# Side-chain preferences of a minibinder against nucleoside diphosphate kinase

## The starting design

The starting design is a 75-residue, three-helix minibinder that lays its first helix across nucleoside diphosphate kinase. All structures and binding outcomes described here are computed, not measured.

Target sequence: MERTYVMVKPDGVQRNLVGEIITRFERKGYRIAGLKMLRITPEMAEKHYAEHVGKSFYPGLVEYITSGPVVAMVLEGKDVVAGARKMMGATNPAEAGPGTIRGDFGLDIGRNVIHGADSVASAQREMAIYFTEAELLQYEKAVEAWLYE

Starting binder sequence: GPEPNSDTWGDLAQAIRDGFHRALAEAETRAEREAALEQMLEDFRDLKREYPYPDIQRQLSEIVRRLEAELAALQ

Here is the predicted structure of the unmutated complex.
């Protein structure tokens, strides 16, 4: 079944939104295949932002994303890449609808709470940065009979 | 694909603004404040070139237009 990568960013952790965010994805019915709190290393940041290495703003980008702990998640479910992004709302909170994570909790694009993969390819690449295969779990949930035909 | 994750543009916008505010806090002259604004404008122009997604392009174009006007008003 399709998997995606999402991450509560340092501002989301500092704002005490971790539990709220996990709850929203669980209540949607997505399976949590991996979950951990970590501090992103400069090596991880280099992989995550590989296209931007060498840009004038890159040192500040690394400084931000390594400034505090994040909560990394792998979610699994039907169409979960697109579904999780719908639940997150637009990257710019000013354009995110009410009921979305960014629409409900974000005020500024520079403090937009959460990150999510925008494609299956991005999800696979990002999962590999933050999780080992052993940290990604497969298991059945009793509720699946009530989520899908 | 080889394109950056479209969700990362917010992180980059944040990094650009943080760099501007740091430069502005250290600026002691009008020329230094103007140079900080010019660097931010150049950084947003670079971001616009890297994110070819229509909705992101529209938002970045508005940011660039506003920064161009601010710079022109200082000159």
């Amino acid at each position: 079944m399709e998997r995606t990568y999402v991450m509560v960013k340092p501002d989301g952790v500092q704002r005490n939104l971790v539990g709220e965010i996990i709850t929203r994805f669980e209540r949607k019915g997505y399976r949590i295949a991996g979950l951990k709190m970590l501090r992103i290393t400069p090596e991880m940041a280099e992989k995550h932002y590989a296209e931007h290495v060498g840009k004038s703003f890159y040192p500040g980008l690394v400084e931000y994303i390594t400034s505090g702990p994040v909560v990394a998640m792998v979610l699994e479910g039907k169409d979960v890449v697109a579904g999780a992004r719908k639940m997150m709302g637009a990257t710019n909170p000013a354009e995110a609808g009410p009921g979305t994570i960014r629409g409900d909790f974000g005020l500024d694009i520079g403090r937009n709470v959460i990150h999510g993969a925008d494609s299956v390819a991005s999800a696979q690449r990002e999962m590999a940065i933050y999780f080992t295969e052993a940290e990604l779990l497969q298991y059945e949930k009793a509720v699946e009979a009530w989520l899908y035909e | 694909g080889p394109e950056p994750n479209s969700d990362t543009w917010g992180d980059l916008a944040q990094a650009i603004r943080d760099g501007f505010h740091r430069a502005l806090a250290e600026a002691e002259t009008r020329a230094e404040r103007e140079a900080a604004l010019e660097q931010m404008l150049e950084d947003f122009r670079d971001l616009k070139r890297e994110y070819p997604y229509p909705d992101i392009q529209r938002q970045l174009s508005e940011i660039v237009r506003r920064l161009e006007a601010e710079l022109a008003a200082l000159q």

Binder helix 1 runs from a polar region of the target, around R85, R102 and D118, to a largely aromatic face formed by Y49, H52, F57 and L61. Helix 2 lies beside target K55 and S56, while helix 3 reaches target N92 and E95. Each round makes one or two substitutions in the best design so far, the incumbent, and is judged against it.

## Helix 1 and its surroundings

Round 1 combines Q14R and E50S. Binder Q14 rests on target Y64, G110 and R111, hydrogen-bonding to the last, while binder E50 forms a hydrogen bond with target H52 and a salt bridge with K55. Predicted binding under the pair is improved, and this design becomes the incumbent. R14 keeps the packing and hydrogen-bonds to the target's G110 backbone, despite the positive charge of R111 nearby. S50 hydrogen-bonds to target K55, which binder D46 now also touches. Either substitution could be responsible.

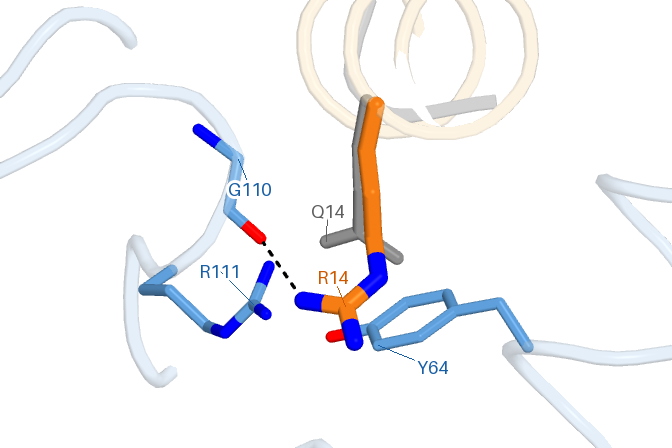
Q14R beside target Y64, G110 and R111, with the old side chain gray, the new one orange and target residues blue. Each close-up shows one of several predicted models, with close polar atoms joined by dashes; the text goes by what most predictions agree on, which may be fewer bonds.

Round 2 makes R22A, removing a helix 1 arginine that forms a salt bridge with target E63. Judged against the incumbent, it confers essentially no change in predicted binding, so R22 stays. The alanine makes no lasting contact, which suggests that the bridge contributes little.

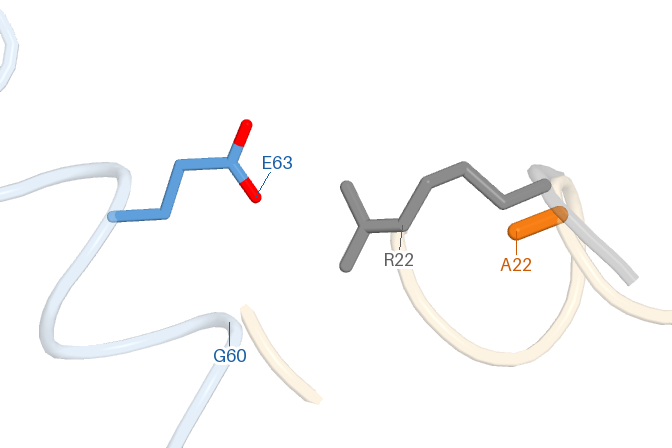
R22A with target G60 and E63.

Round 3 makes L12M, where the binder's leucine lies against target Y49, H52, F57 and L61. The predicted affinity is conserved, and the incumbent stands. Methionine meets the same residues, and binder A15 gains contact with target F57. Similar in size and hydrophobicity, the two side chains appear interchangeable here.

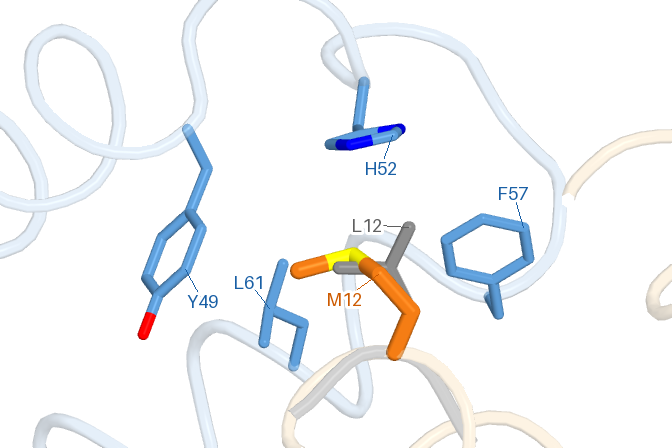
L12M among target Y49, H52, F57 and L61.

Round 4 replaces the same leucine on the aromatic face with proline, L12P. The computed outcome is positive for binding, and P12 is carried forward. It touches target H52, F57 and L61 but no longer Y49. Binder N5 gains packing on target H115 and binder Q39 a hydrogen bond to target S56, while R14 loses its backbone hydrogen bond and R22 its salt bridge. Proline usually strains a helix, but here its compact ring may let the binder settle differently against the target.

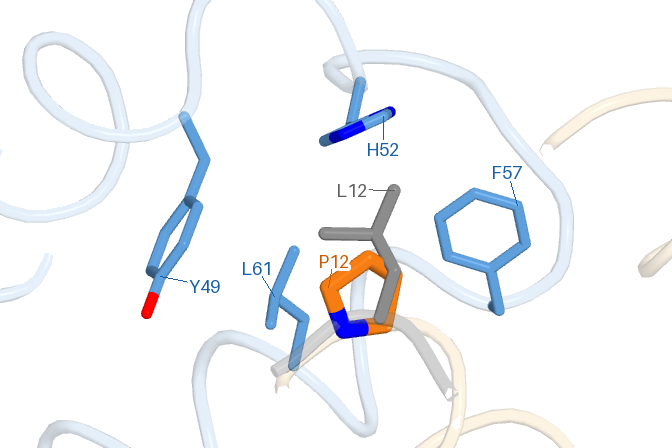
L12P among target Y49, H52, F57 and L61.

## Contacts across the three helices

Round 5 pairs G10R with Q59R. Binder G10 only grazes target T91, I109 and G110, and Q59 in helix 3 hydrogen-bonds to target N92 and E95. The pair brings a steep decline in predicted binding and is discarded. No reliable bound arrangement emerges, so new contacts cannot be read. Arginine may not fit where glycine sat, though Q59R could equally be the cause.

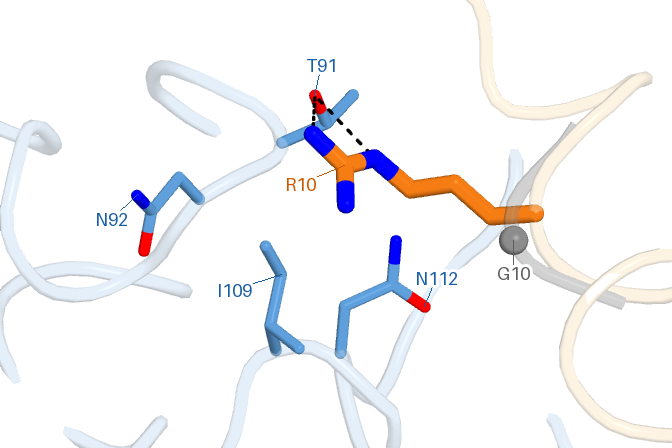
G10R with target T91, N92, I109 and N112.

Round 6 makes D43S and Q59M. Binder D43 in helix 2 hydrogen-bonds to target S56 and lies against F57, while Q59 has its hydrogen bonds to target N92 and E95. Predicted binding is severely impaired, and neither is kept. S43 retains the bond to S56 but leaves F57, and M59 merely brushes E95. Methionine cannot reproduce an amide's hydrogen bonding, although the lost packing may also matter.

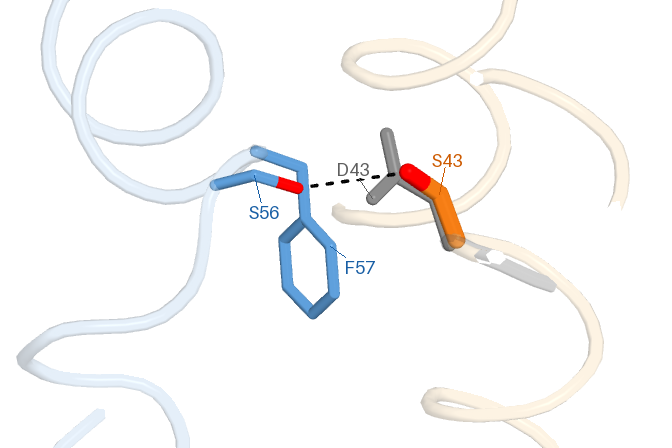
D43S beside target S56 and F57.

Round 7 introduces S50F and Y51F. Binder S50 hydrogen-bonds to target K55, and Y51, in the following loop, both packs against and hydrogen-bonds to target H52. Against the incumbent, the pair confers greatly diminished binding in the prediction and is set aside. F50 lies on target E51 and H52, F51 scarcely reaches H52, and binder P4 and P12 lose contact with target E51 and H52, respectively. Removing both hydroxyls probably costs useful hydrogen bonds, and the added ring may displace its neighbours.

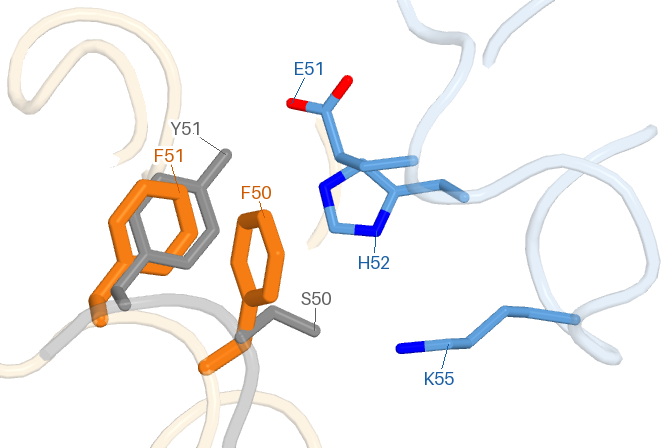
S50F and Y51F near target E51, H52 and K55.

## The polar side of helix 1 and the N-terminal loop

Round 8 combines D7S and R14V. Binder D7 forms salt bridges with target R85 and R102 and hydrogen bonds with T91 and the G116 backbone; R14 lies along target Y64, G110 and R111. The modelled affinity is badly compromised, so the incumbent remains. S7 keeps only the backbone bond and V14 only the contact with G110, while binder N5 and Q59 also lose interactions. Lost charge pairing and lost reach are both plausible causes.

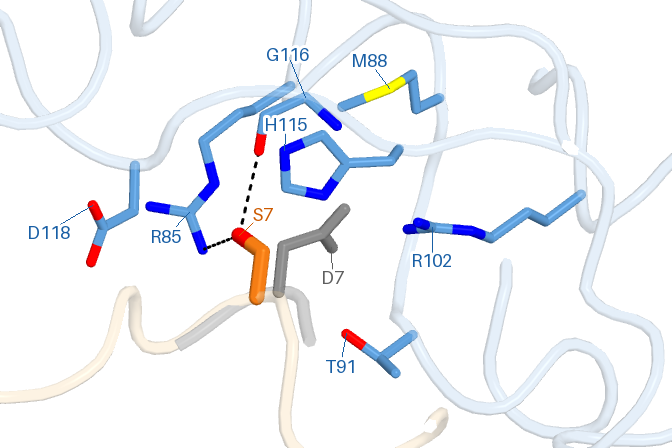
D7S with target R85, T91, R102, G116 and neighbouring residues.

Round 9 makes D11E together with Y51F. Binder D11 forms a salt bridge with target K9 and a hydrogen bond with Y49, and binder Y51 hydrogen-bonds to target H52. The computed outcome is strongly negative for binding, and both are dropped. E11 preserves those interactions and adds packing on target K9, L61 and Y64, whereas F51 still touches H52 without the hydrogen bond. Both designs containing Y51F fare poorly, which points to the hydroxyl without isolating it; the longer acid could also fit badly.

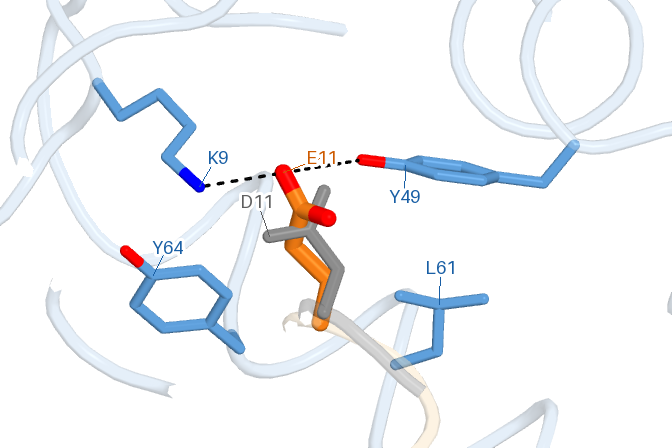
D11E among target K9, Y49, L61 and Y64.

Round 10 makes R14Q and R22E. Binder R14 rests on target Y64, G110 and R111, and R22 by now only skims target E63. The result is a large decline in predicted binding, and the incumbent is retained. Q14 touches only G110, E22 has no stable partner, and binder Q39 and Q59 lose hydrogen bonds. Since R22A was neutral, suspicion falls on the loss of R14, but an acid near target E63 could also be unfavorable.

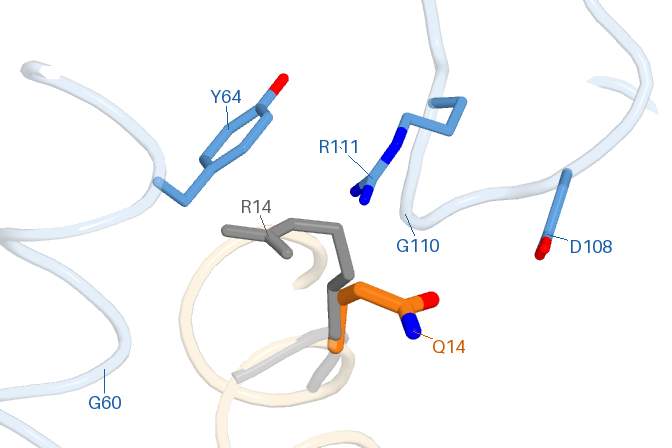
R14Q with target Y64, G110, R111 and neighbouring residues.

Round 11 introduces N5S and S6D. Binder N5 packs against target H115 and D118 and hydrogen-bonds to E126 and the G116 backbone, while S6 hydrogen-bonds to target D118. Predicted binding under the pair is impaired, and it is not adopted. S5 hardly reaches the asparagine's partners. D6 gains a salt bridge with target R85, but binder D7 loses its own, and D6 sits near the like charge of D118. The new bridge therefore seems to replace an existing one at a cost.

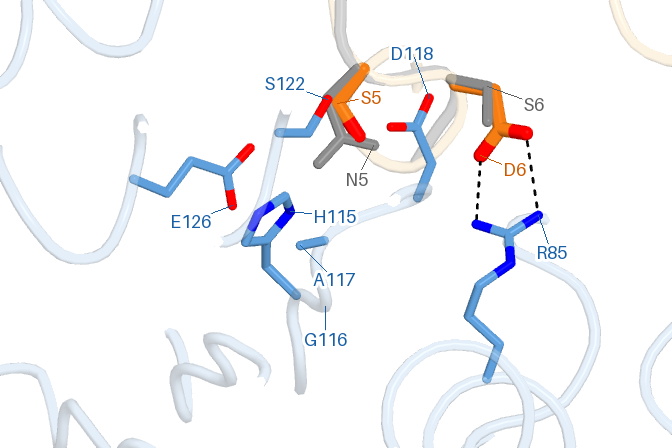
N5S and S6D with target R85, H115, G116, D118, E126 and neighbouring residues.

Round 12 makes D7Y alone, replacing the binder aspartate that pairs with target R85 and R102. It confers sharply diminished predicted binding and is rejected. The complex cannot be placed with confidence. In line with round 8, this site appears to need a small, negatively charged side chain, and tyrosine is bulky and neutral.

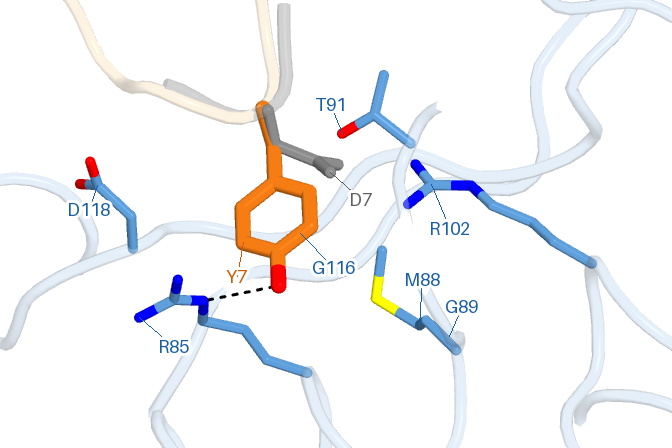
D7Y with target R85, T91, R102, G116 and neighbouring residues.

## The loops and the helix faces

Round 13 combines E3Q and P52L, at binder loop positions with no persistent target contact. The predicted affinity is improved, and both enter the incumbent. Q3 just brushes target E51, L52 still has no steady partner, and binder N5 loses its packing on target H115. The contacts do not explain the gain, although removing a negative charge near target E51 might help.

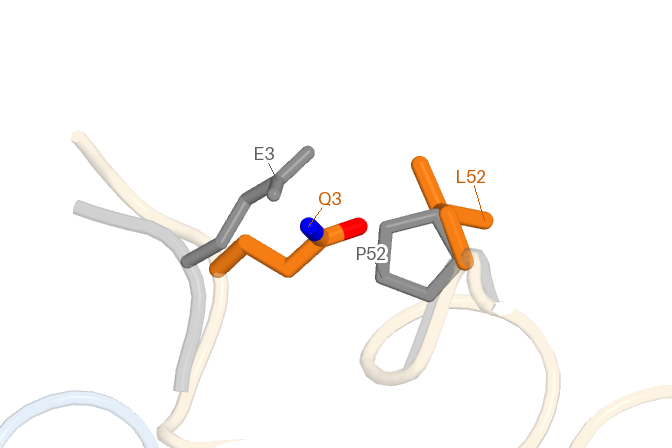
E3Q and P52L, with no target residue close enough to be drawn.

Round 14 reverses a charge with R14E. In the incumbent, binder R14 lies against target G110 and the positively charged R111. The computed outcome is markedly negative for binding, so arginine stays. E14 forms a salt bridge with R111 and a hydrogen bond with target Y64, yet binder Q59 loses its bonds to target N92 and E95. An attractive local pairing may thus shift the binder at the expense of distant contacts.

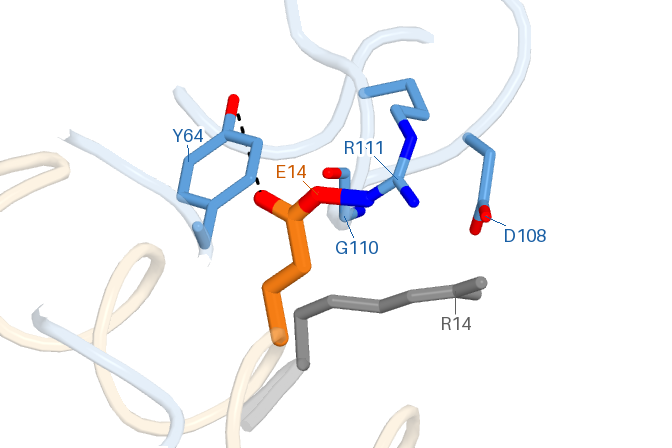
R14E with target Y64, D108, G110 and R111.

Round 15 makes P12F and I16V. Binder P12 touches target H52 and F57, and I16 also lies on F57. Predicted binding falls steeply, and the pair is discarded. No dependable docked structure results. Phenylalanine may be too large for position 12, though shortening I16 could also weaken the packing.

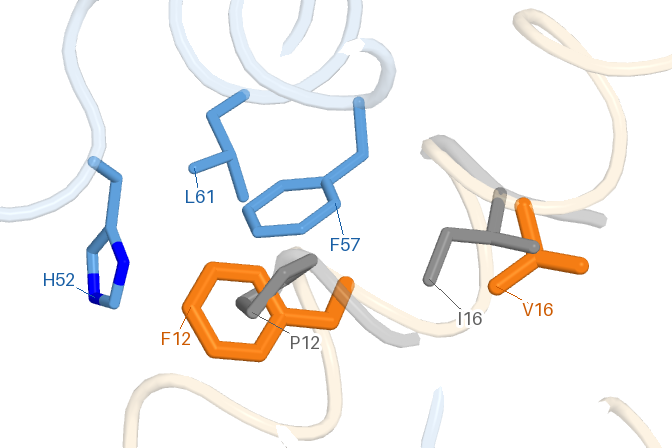
P12F and I16V near target H52, F57 and L61.

Round 16 pairs N5L with Q39A. Binder N5 hydrogen-bonds to target G116 and E126 and packs against D118, whereas Q39 has only marginal contact with target S56. Predicted binding is greatly impaired, and the incumbent holds. Again the binder's placement is uncertain. N5L is the likelier cause, because leucine cannot supply the amide's hydrogen bonds, but it is not tested alone.

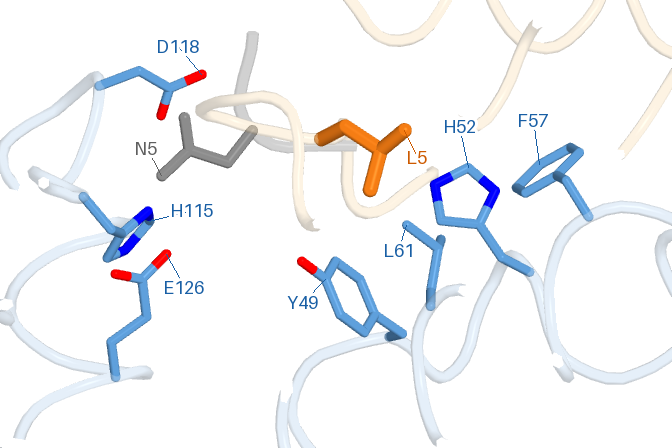
N5L with target H115, D118, E126 and other drawn residues, including Y49 and H52.

Round 17 restores the original leucine with P12L, replacing the binder proline that rests on target H52 and F57. Relative to the incumbent, it confers diminished predicted binding, and proline is kept. L12 adds contact with target Y49 and L61, while binder A15 loses contact with target G60. As round 4 suggested, the compact residue may seat the helix better despite touching less of the target.

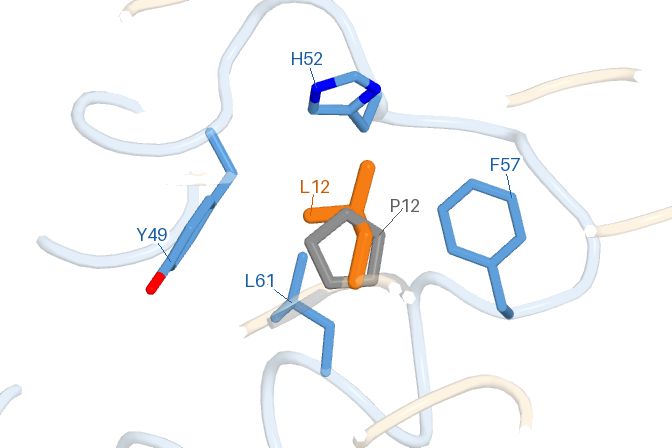
P12L among target Y49, H52, F57 and L61.

Round 18 makes R17Q and L47F. Binder R17 grazes target I109, and L47 in helix 2 packs against target F57. The modelled affinity is heavily compromised, and neither is retained. Q17 has no lasting contact. F47 still meets F57, but binder D43 loses that residue and binder P12 loses target H52. The larger ring may crowd this face, though R17Q could contribute.

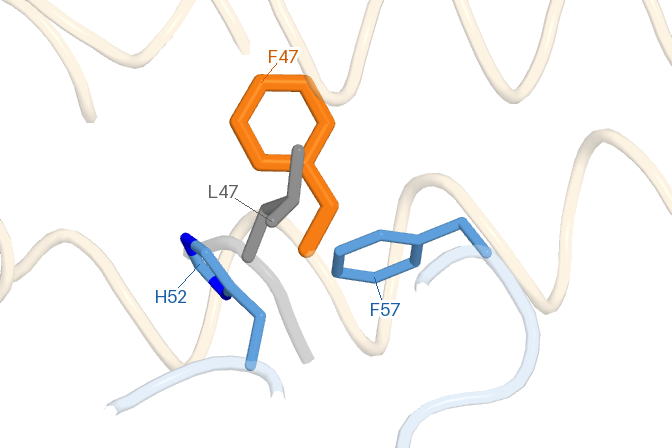
L47F beside target H52 and F57.

## What the target asks of a binder

The best design overall comes from round 13 and carries E3Q, L12P, Q14R, E50S and P52L. Its interface is modelled with confidence, and its predicted binding is far better than that of the starting design.

Final binder sequence: GPQPNSDTWGDPARAIRDGFHRALAEAETRAEREAALEQMLEDFRDLKRSYLYPDIQRQLSEIVRRLEAELAALQ

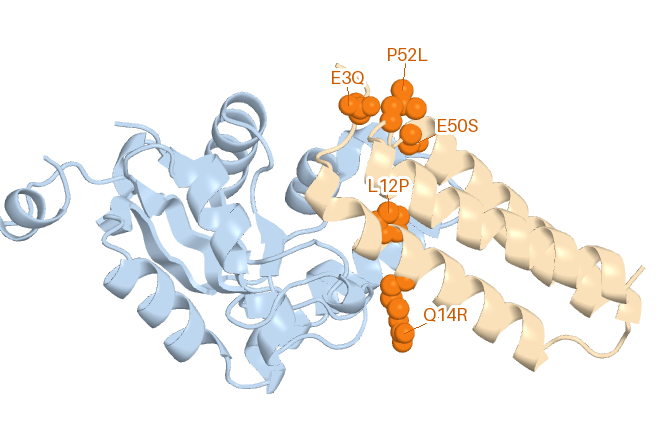
The final complex, with the target pale blue, the binder pale orange and side chains that differ from the start as orange spheres.

The predictions favor a polar anchor at the start of helix 1, with aspartate at binder position 7 facing target R85 and R102. They also favor proline at position 12, against target H52 and F57, over leucine and by extension methionine. At position 14, along target G110 and R111, arginine is preferred despite the like charge.

Evidence from paired substitutions is less direct. It supports keeping binder N5 and S6 for hydrogen bonding around target G116, D118 and E126, and binder D11 for target K9 and Y49. It likewise supports the hydroxyls of binder S50 and Y51 for target K55 and H52, and the amide of binder Q59 for target N92 and E95. Around target F57, the binder's aliphatic I16 and L47, together with D43, appear best left in place.

The predictions disfavor tyrosine at binder position 7 and glutamate at 14 and, more tentatively, added bulk at 10, 12, 47 and 50. Salt bridges deserve particular caution: the one made by binder R22 appears dispensable, and those introduced at positions 6 and 14 come with lost contacts elsewhere and weaker predicted binding.